Interviewer: The target is a DUF4279 domain-containing protein from Deinococcus, possibly just one domain of it: MTVLPAPRMRVYLSVTGDFDPDDFTARVGLSPSQTWRRGERSARDPQLAGRTVPVCDHWAFGLTERPEFDLELLVDELLTLAEKGLSALGQAVADLGLNLEVTVVVKWDPATTASPALHLRGRHLALLGSLGAEVDIDLFADC

The starting minibinder has 63 residues: HHRHRLYIRITIIITPDGIIIYVRIYNEDGELLDEETRVFFGAGVRSLRIRLDADGRFYFEID

Predicted structure:
């Protein structure tokens, strides 16, 4: 019996639209892990590294990629880290007409890593719903 | 045994009355292979679980 290592997961808040990321940072009071502006070349976020030019402005706050089985633990950690700014973030998103999501990136190879547990707790779903946030899971499976 | 790489995108939309889940499955070339929509009604959802089996099928559990 072989115990497989955890899959690789990354979880972050992602705000997109037409806005100034520096102004957004000031409104929210959270230090983003990455920002970029429409038309700006950037390779800082691997999800966007293959794109020629961003089509909208972006503000991201979150965790680095790590081995993890359980999505709910990463979501709990993310929301705990963002807690002091969540109310202001929700207000800024609404005031500026932006899109807010929790983005999950999963790298899963069934032959070499354990299956991810894509669990979301009701309290997290309720909180995200109150912020107008969606959840977007990008799963890269080698099967 | 040929292995192929899939890109699976799951979008979860949270409404006051329930949850909508949209799944899209793409091959390595970015071509859409399959998609489906699941709707779960009910206020007060306590958890959502999404499981992927070895065949690439998705299972949704909601409490």
């Amino acid at each position: 019996m072989t115990v497989l290592p955890a899959p690789r997961m990354r979880v972050y808040l992602s705000v997109t639209g037409d806005f100034d990321p520096d102004d957004f940072t000031a409104r929210v009071g959270l230090s983003p892990s990455q920002t970029w502006r429409r038309g700006e070349r950037s390779a800082r976020d691997p999800q966007l590294a293959g794109r020629t030019v961003p089509v909208c402005d972006h503000w991201a706050f979150g965790l680095t990629e790590r081995p993890e089985f359980d999505l709910e633990l990463l979501v709990d950690e993310l929301l705990t880290l963002a807690e002091k700014g969540l109310s202001a973030l929700g207000q800024a998103v609404a005031d500026l007409g932006l899109n807010l999501e929790v983005t999950v990136v999963v790298k899963w190879d069934p032959a070499t890593t354990a299956s991810p547990a894509l669990h979301l707790r009701g309290r997290h779903l309720a909180l995200l719903g109150s912020l107008g946030a969606e959840v977007d899971i990008d799963l890269f499976a080698d099967c | 045994h040929h292995r192929h790489r899939l890109y699976i995108r799951i979008t979860i939309i949270i409404t006051p009355d329930g949850i909508i889940i949209y799944v899209r499955i793409y091959n390595e070339d970015g071509e859409l292979l399959d998609e489906e929509t699941r709707v779960f009604f009910g206020a007060g959802v306590r958890s959502l679980r999404i499981r992927l089996d070895a065949d690439g099928r998705f299972y949704f559990e909601i409490d």

Where do they meet?

Designer: Binder strand 1 pairs with the target's backbone from V135 to C143, and binder strand 4 with target L118 and L120. A target helix bearing L125 lies alongside. All structures and effects here are computed, not measured, and come from comparing predicted interfaces.

Interviewer: Binder G56, in strand 5, has no steady target contact. Is G56L predicted to strengthen or weaken binding?

Designer: Predicted to strengthen it, so this variant becomes the current lead. Leucine makes no lasting contact either, which leaves the gain unexplained.

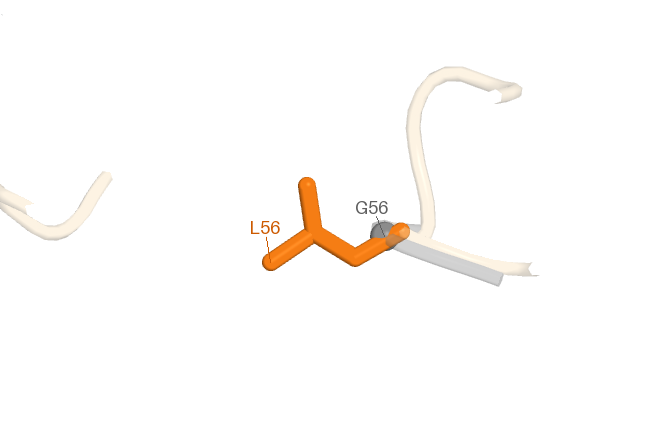
G56L, with the old residue gray and the new orange; target residues, blue in close-ups, are too distant to appear. Here and below, any dashes link polar atoms that lie close in one sampled model; the text counts only contacts that most of the models share.

Interviewer: Binder T11, in strand 1, hydrogen-bonds to target D136. Is the T11K variant a stronger binder?

Designer: No, it is predicted to bind about as well, and the current lead stays. Lysine forms a salt bridge with target E134 instead, apparently an even trade.

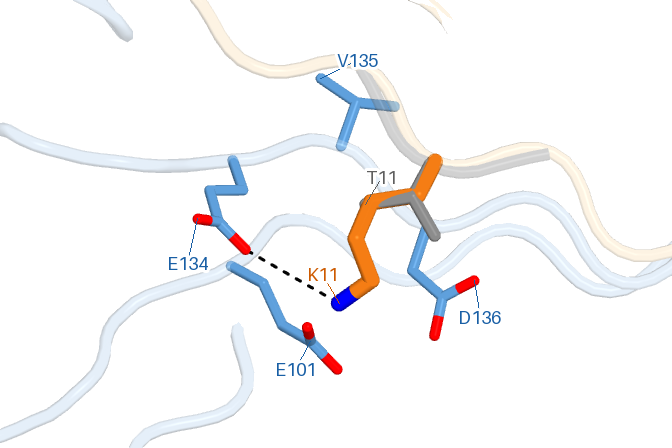
T11K beside target E101, E134, V135 and D136.

Interviewer: Binder I12 pairs with target V135 through the backbone and packs against it, while D53, in strand 4, has no regular partner. Is I12N with D53E deleterious?

Designer: Yes, severely so in the prediction. N12 hydrogen-bonds to the backbone of target L125, and E53 grazes target W108. The binder shifts, and its H4 replaces L6 opposite target A141. Losing a hydrophobic anchor may let strand 1 slip, though neither substitution is isolated.

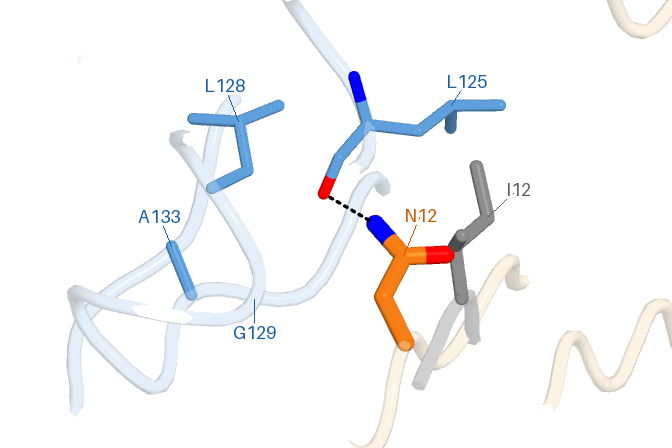
I12N near target L125, L128, G129 and A133, with the old binder laid onto the new pose.

Interviewer: Take I12M at that same position, plus R51L, where strand 4 has no steady target contact. True or false: this variant binds less well than the current lead.

Designer: True, predicted binding is weaker. M12 keeps its hold on target V135 and reaches L120, while L51 rests against target A117. The added contacts don't explain the loss.

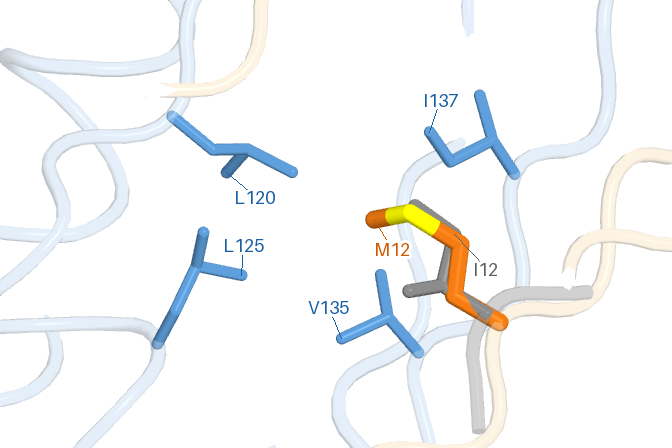
I12M among target L120, L125, V135 and I137.

Interviewer: Binder L48, in strand 4, has backbone pairing and packing with target L120. After L48D, is binding more or less avid?

Designer: Far less avid, the model suggests. The pose shifts: D48 pairs with target G122, binder I50 moves from target L118 to L120, and binder L52 leaves target W108. Aspartate probably cannot settle against a hydrophobic surface, so the strand slides.

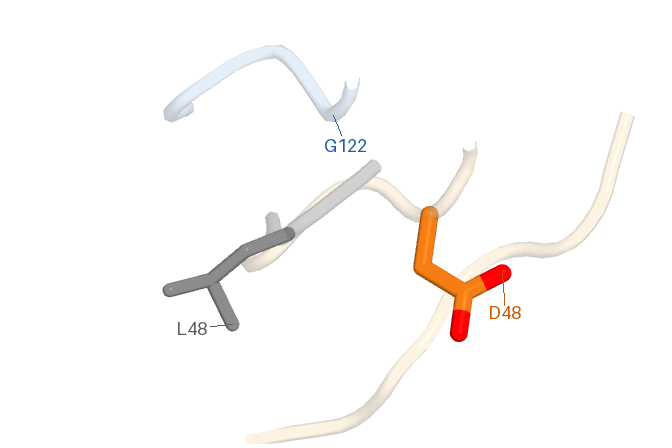
L48D near target G122, with the old binder laid onto the new pose.

Interviewer: In a binder loop, R46 makes a backbone bond with target G122, and S47 brushes target L120, R121 and G122. Does R46S with S47Q strengthen or weaken binding?

Designer: Neither; predicted binding stays about the same. S46 keeps the backbone bond, which needs no particular side chain, and Q47 hydrogen-bonds to target H119 without evident benefit.

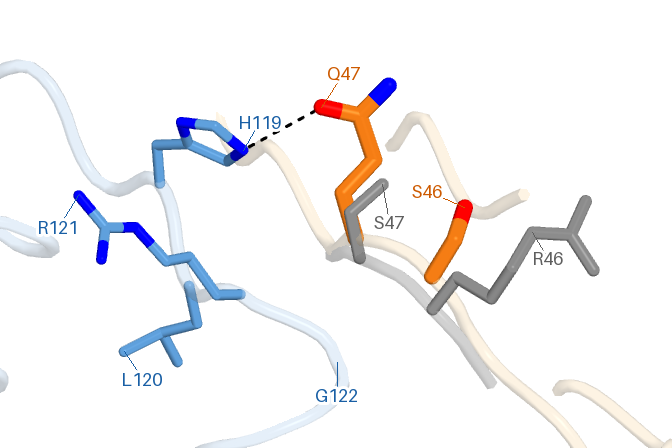
R46S and S47Q beside target H119, L120, R121 and G122.

Interviewer: Binder Y7, in strand 1, lies against target D138 and F140 and hydrogen-bonds to D138. Is Y7F a stronger binder?

Designer: No, it is expected to bind about as well. The ring still packs against both, so the hydroxyl looks dispensable.

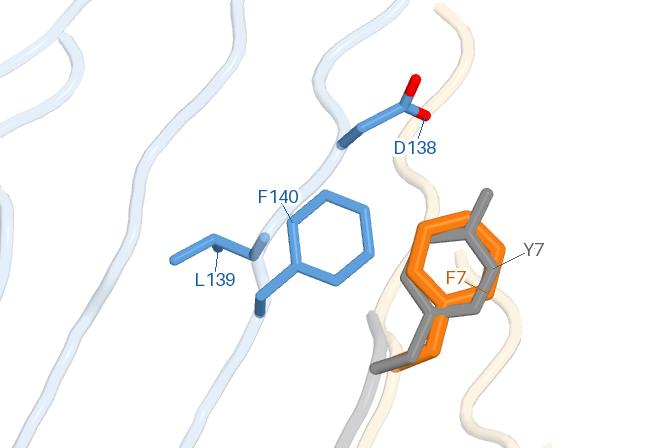
Y7F beside target D138, L139 and F140.

Interviewer: Nearby, binder R9 leans on target D136 and forms a salt bridge with it. Is R9N deleterious?

Designer: No, it is predicted to be neutral. Asparagine hydrogen-bonds to target D136 and D138, which may make up for the bridge.

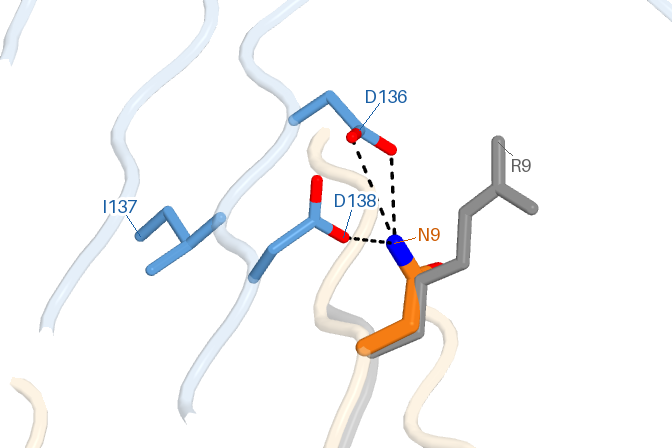
R9N beside target D136, I137 and D138.

Interviewer: Binder I8 pairs with and packs against target L139, while loop residue V45 skims target G122 and L125. True or false: I8K with V45I falls short of the current lead.

Designer: True, modelled binding is weaker, although both positions keep their contacts. Placing lysine's charge against a leucine is a plausible cost, but V45I could contribute.

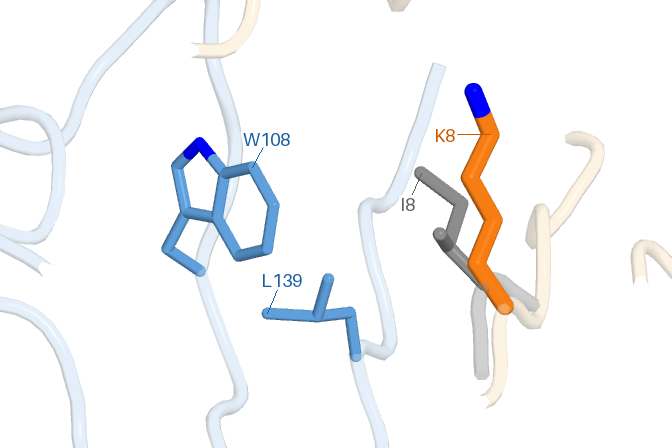
I8K near target W108 and L139.

Interviewer: In binder strand 4, R49 rests on target H119, and L52 on target W108. After R49V with L52E, is binding more or less avid?

Designer: Less avid, by prediction. V49 still meets H119, but E52 leaves W108 to hydrogen-bond with target S115. Losing hydrophobic packing on tryptophan is the likelier cause, though the two substitutions aren't separated.

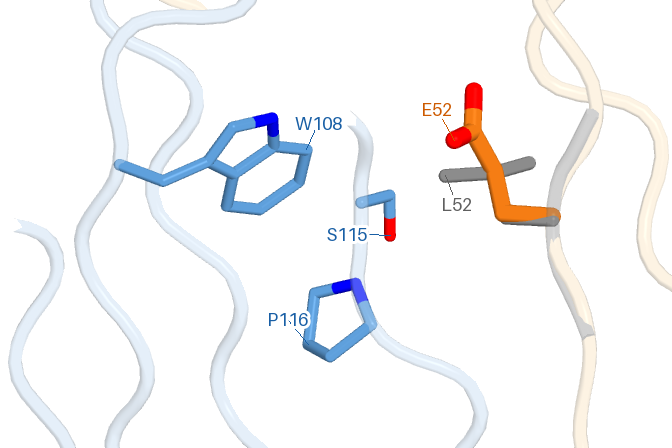
L52E near target W108, S115 and P116.

Interviewer: So the current lead carries only G56L, with T11 bonded to target D136 and S47 lightly touching target L120 through G122. Does T11K with S47D strengthen or weaken binding?

Designer: It is predicted to strengthen it, and both join the current lead. K11 bridges to target E134. D47 packs against target H119 and R121 and hydrogen-bonds to H119 and the G122 backbone, while binder R46 loses its backbone bond there.

Since T11K alone is neutral, S47D seems to make the difference, by itself or with K11. Glutamine also bonds to H119 in a variant showing no gain, so aspartate's shorter reach or its negative charge beside R121 may matter.

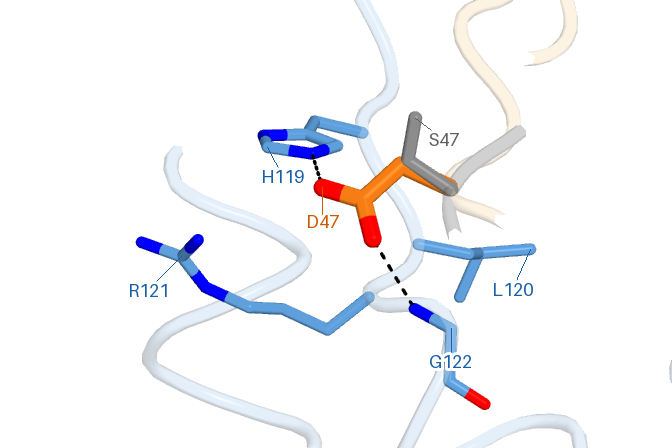
S47D beside target H119, L120, R121 and G122.

Interviewer: In the binder's loops, R3 forms a salt bridge with target D142, and V45 now sits against target L125 and A126. Is R3K with V45Y a stronger binder?

Designer: No, computed binding is similar. K3 bridges to target D109 and touches C143, while Y45 packs against target A126. The contacts seem merely exchanged.

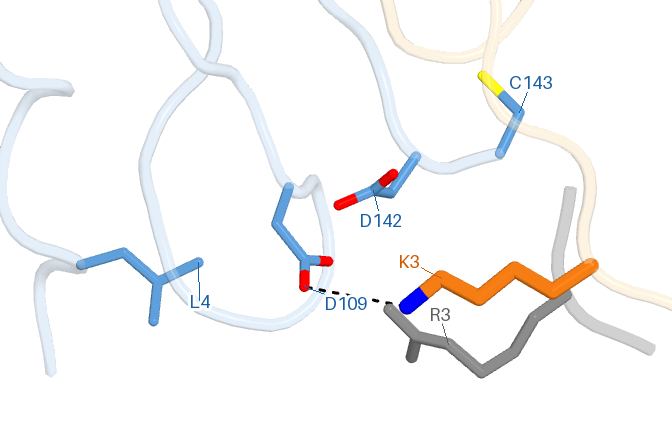
R3K near target L4, D109, D142 and C143.

Interviewer: In strand 1, binder R5 and R9 form salt bridges with target D142 and D136, respectively. Is R5K with R9K deleterious?

Designer: No, the prediction is neutral. K5 touches D142 without the bridge, K9 bridges to target D136 and D138, and binder L6 gains packing against target C143. Gains and losses may cancel.

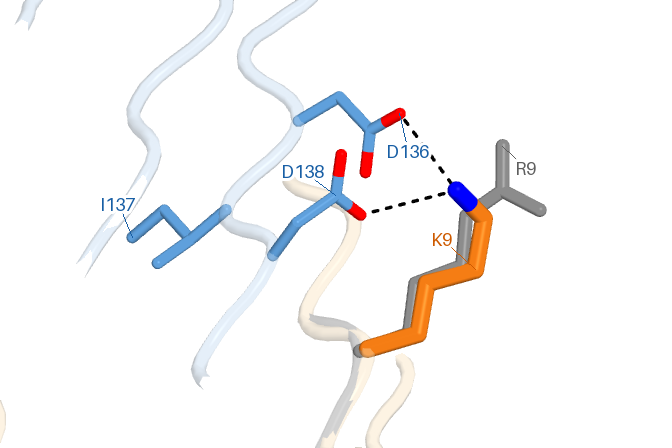
R9K beside target D136, I137 and D138.

Interviewer: Binder I13, in strand 1, packs against target E134, and V45 against the target helix. True or false: I13V with V45Y binds less well than the current lead.

Designer: False; it is predicted to bind about as well. The smaller V13 hardly reaches E134, suggesting that contact matters little, and Y45 covers target G122, L125 and A126.

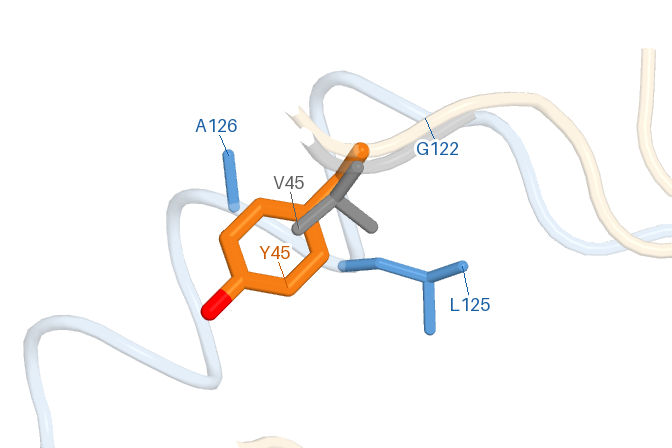
V45Y beside target G122, L125 and A126.

Interviewer: Binder K11 bridges to target E134, and R46 now only grazes target G122 and L125. After K11R with R46K, is binding more or less avid?

Designer: Apparently neither; modelled binding looks unchanged. Both positions keep their charge and contacts, which probably explains it.

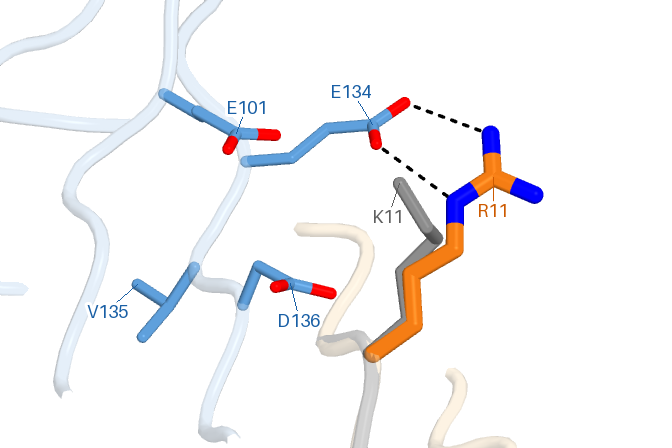
K11R beside target E101, E134, V135 and D136.

Interviewer: Binder H4, in strand 1, pairs with the backbone of target C143. Does H4N strengthen or weaken binding?

Designer: Neither; predicted binding holds roughly level. N4 packs against C143 without the backbone bond, so this end of the pairing may contribute little.

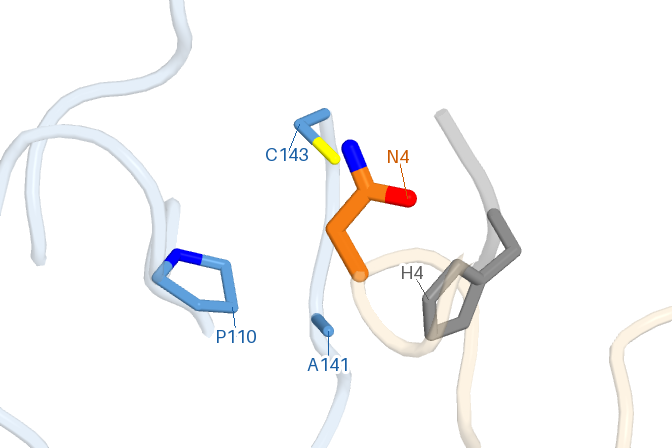
H4N near target P110, A141 and C143, with the old binder laid onto the new pose.

Interviewer: Binder V45 still rests on target L125 and A126. Is V45Y alone a stronger binder?

Designer: No, it is expected to bind comparably. Tyrosine also reaches target G122, but extra bulk against this helix seems to add little.

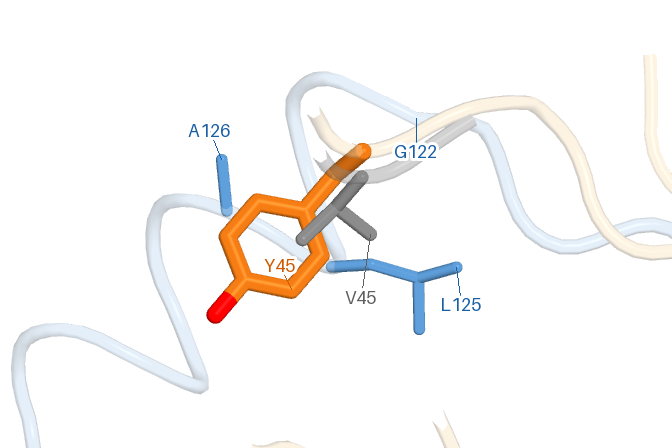
V45Y against target G122, L125 and A126.

Interviewer: Which design comes out best overall?

Designer: The variant with G56L, T11K and S47D, which has a confidently modelled interface and is predicted to bind better than the start: HHRHRLYIRIKIIITPDGIIIYVRIYNEDGELLDEETRVFFGAGVRDLRIRLDADLRFYFEID

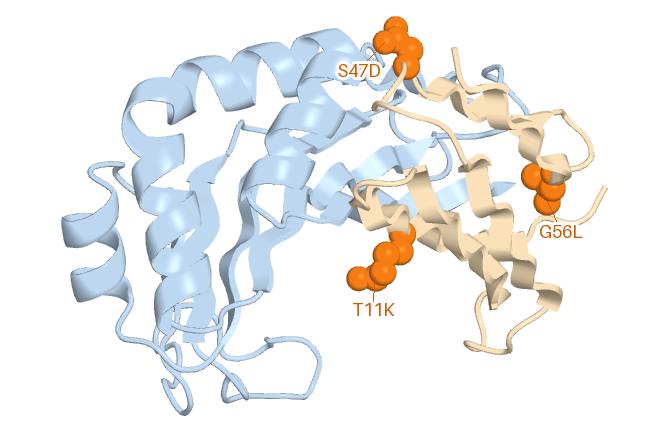
The final complex, with the target pale blue, the binder pale orange and the side chains from G56L, T11K and S47D as orange spheres.

Interviewer: What does this target want from a binder?

Designer: The predictions favor two binder strands paired in register with the target's, supported by hydrophobic side chains: I8 on target L139, I12 on target V135, L48 on target L120 and L52 on target W108. They also favor aspartate at binder 47 beside target H119 and R121, together with lysine or arginine at binder 11 facing target E134. Leucine at binder 56 helps for reasons the contacts don't show.

There is more freedom at binder 7, which takes tyrosine or phenylalanine, at 9, which takes arginine, lysine or asparagine, and at 45, which takes valine or tyrosine. The predictions argue against charged or polar residues at the hydrophobic anchors, and even methionine at 12 is suspect. That warning is firmest for binder L48, since the other anchors change only in paired substitutions.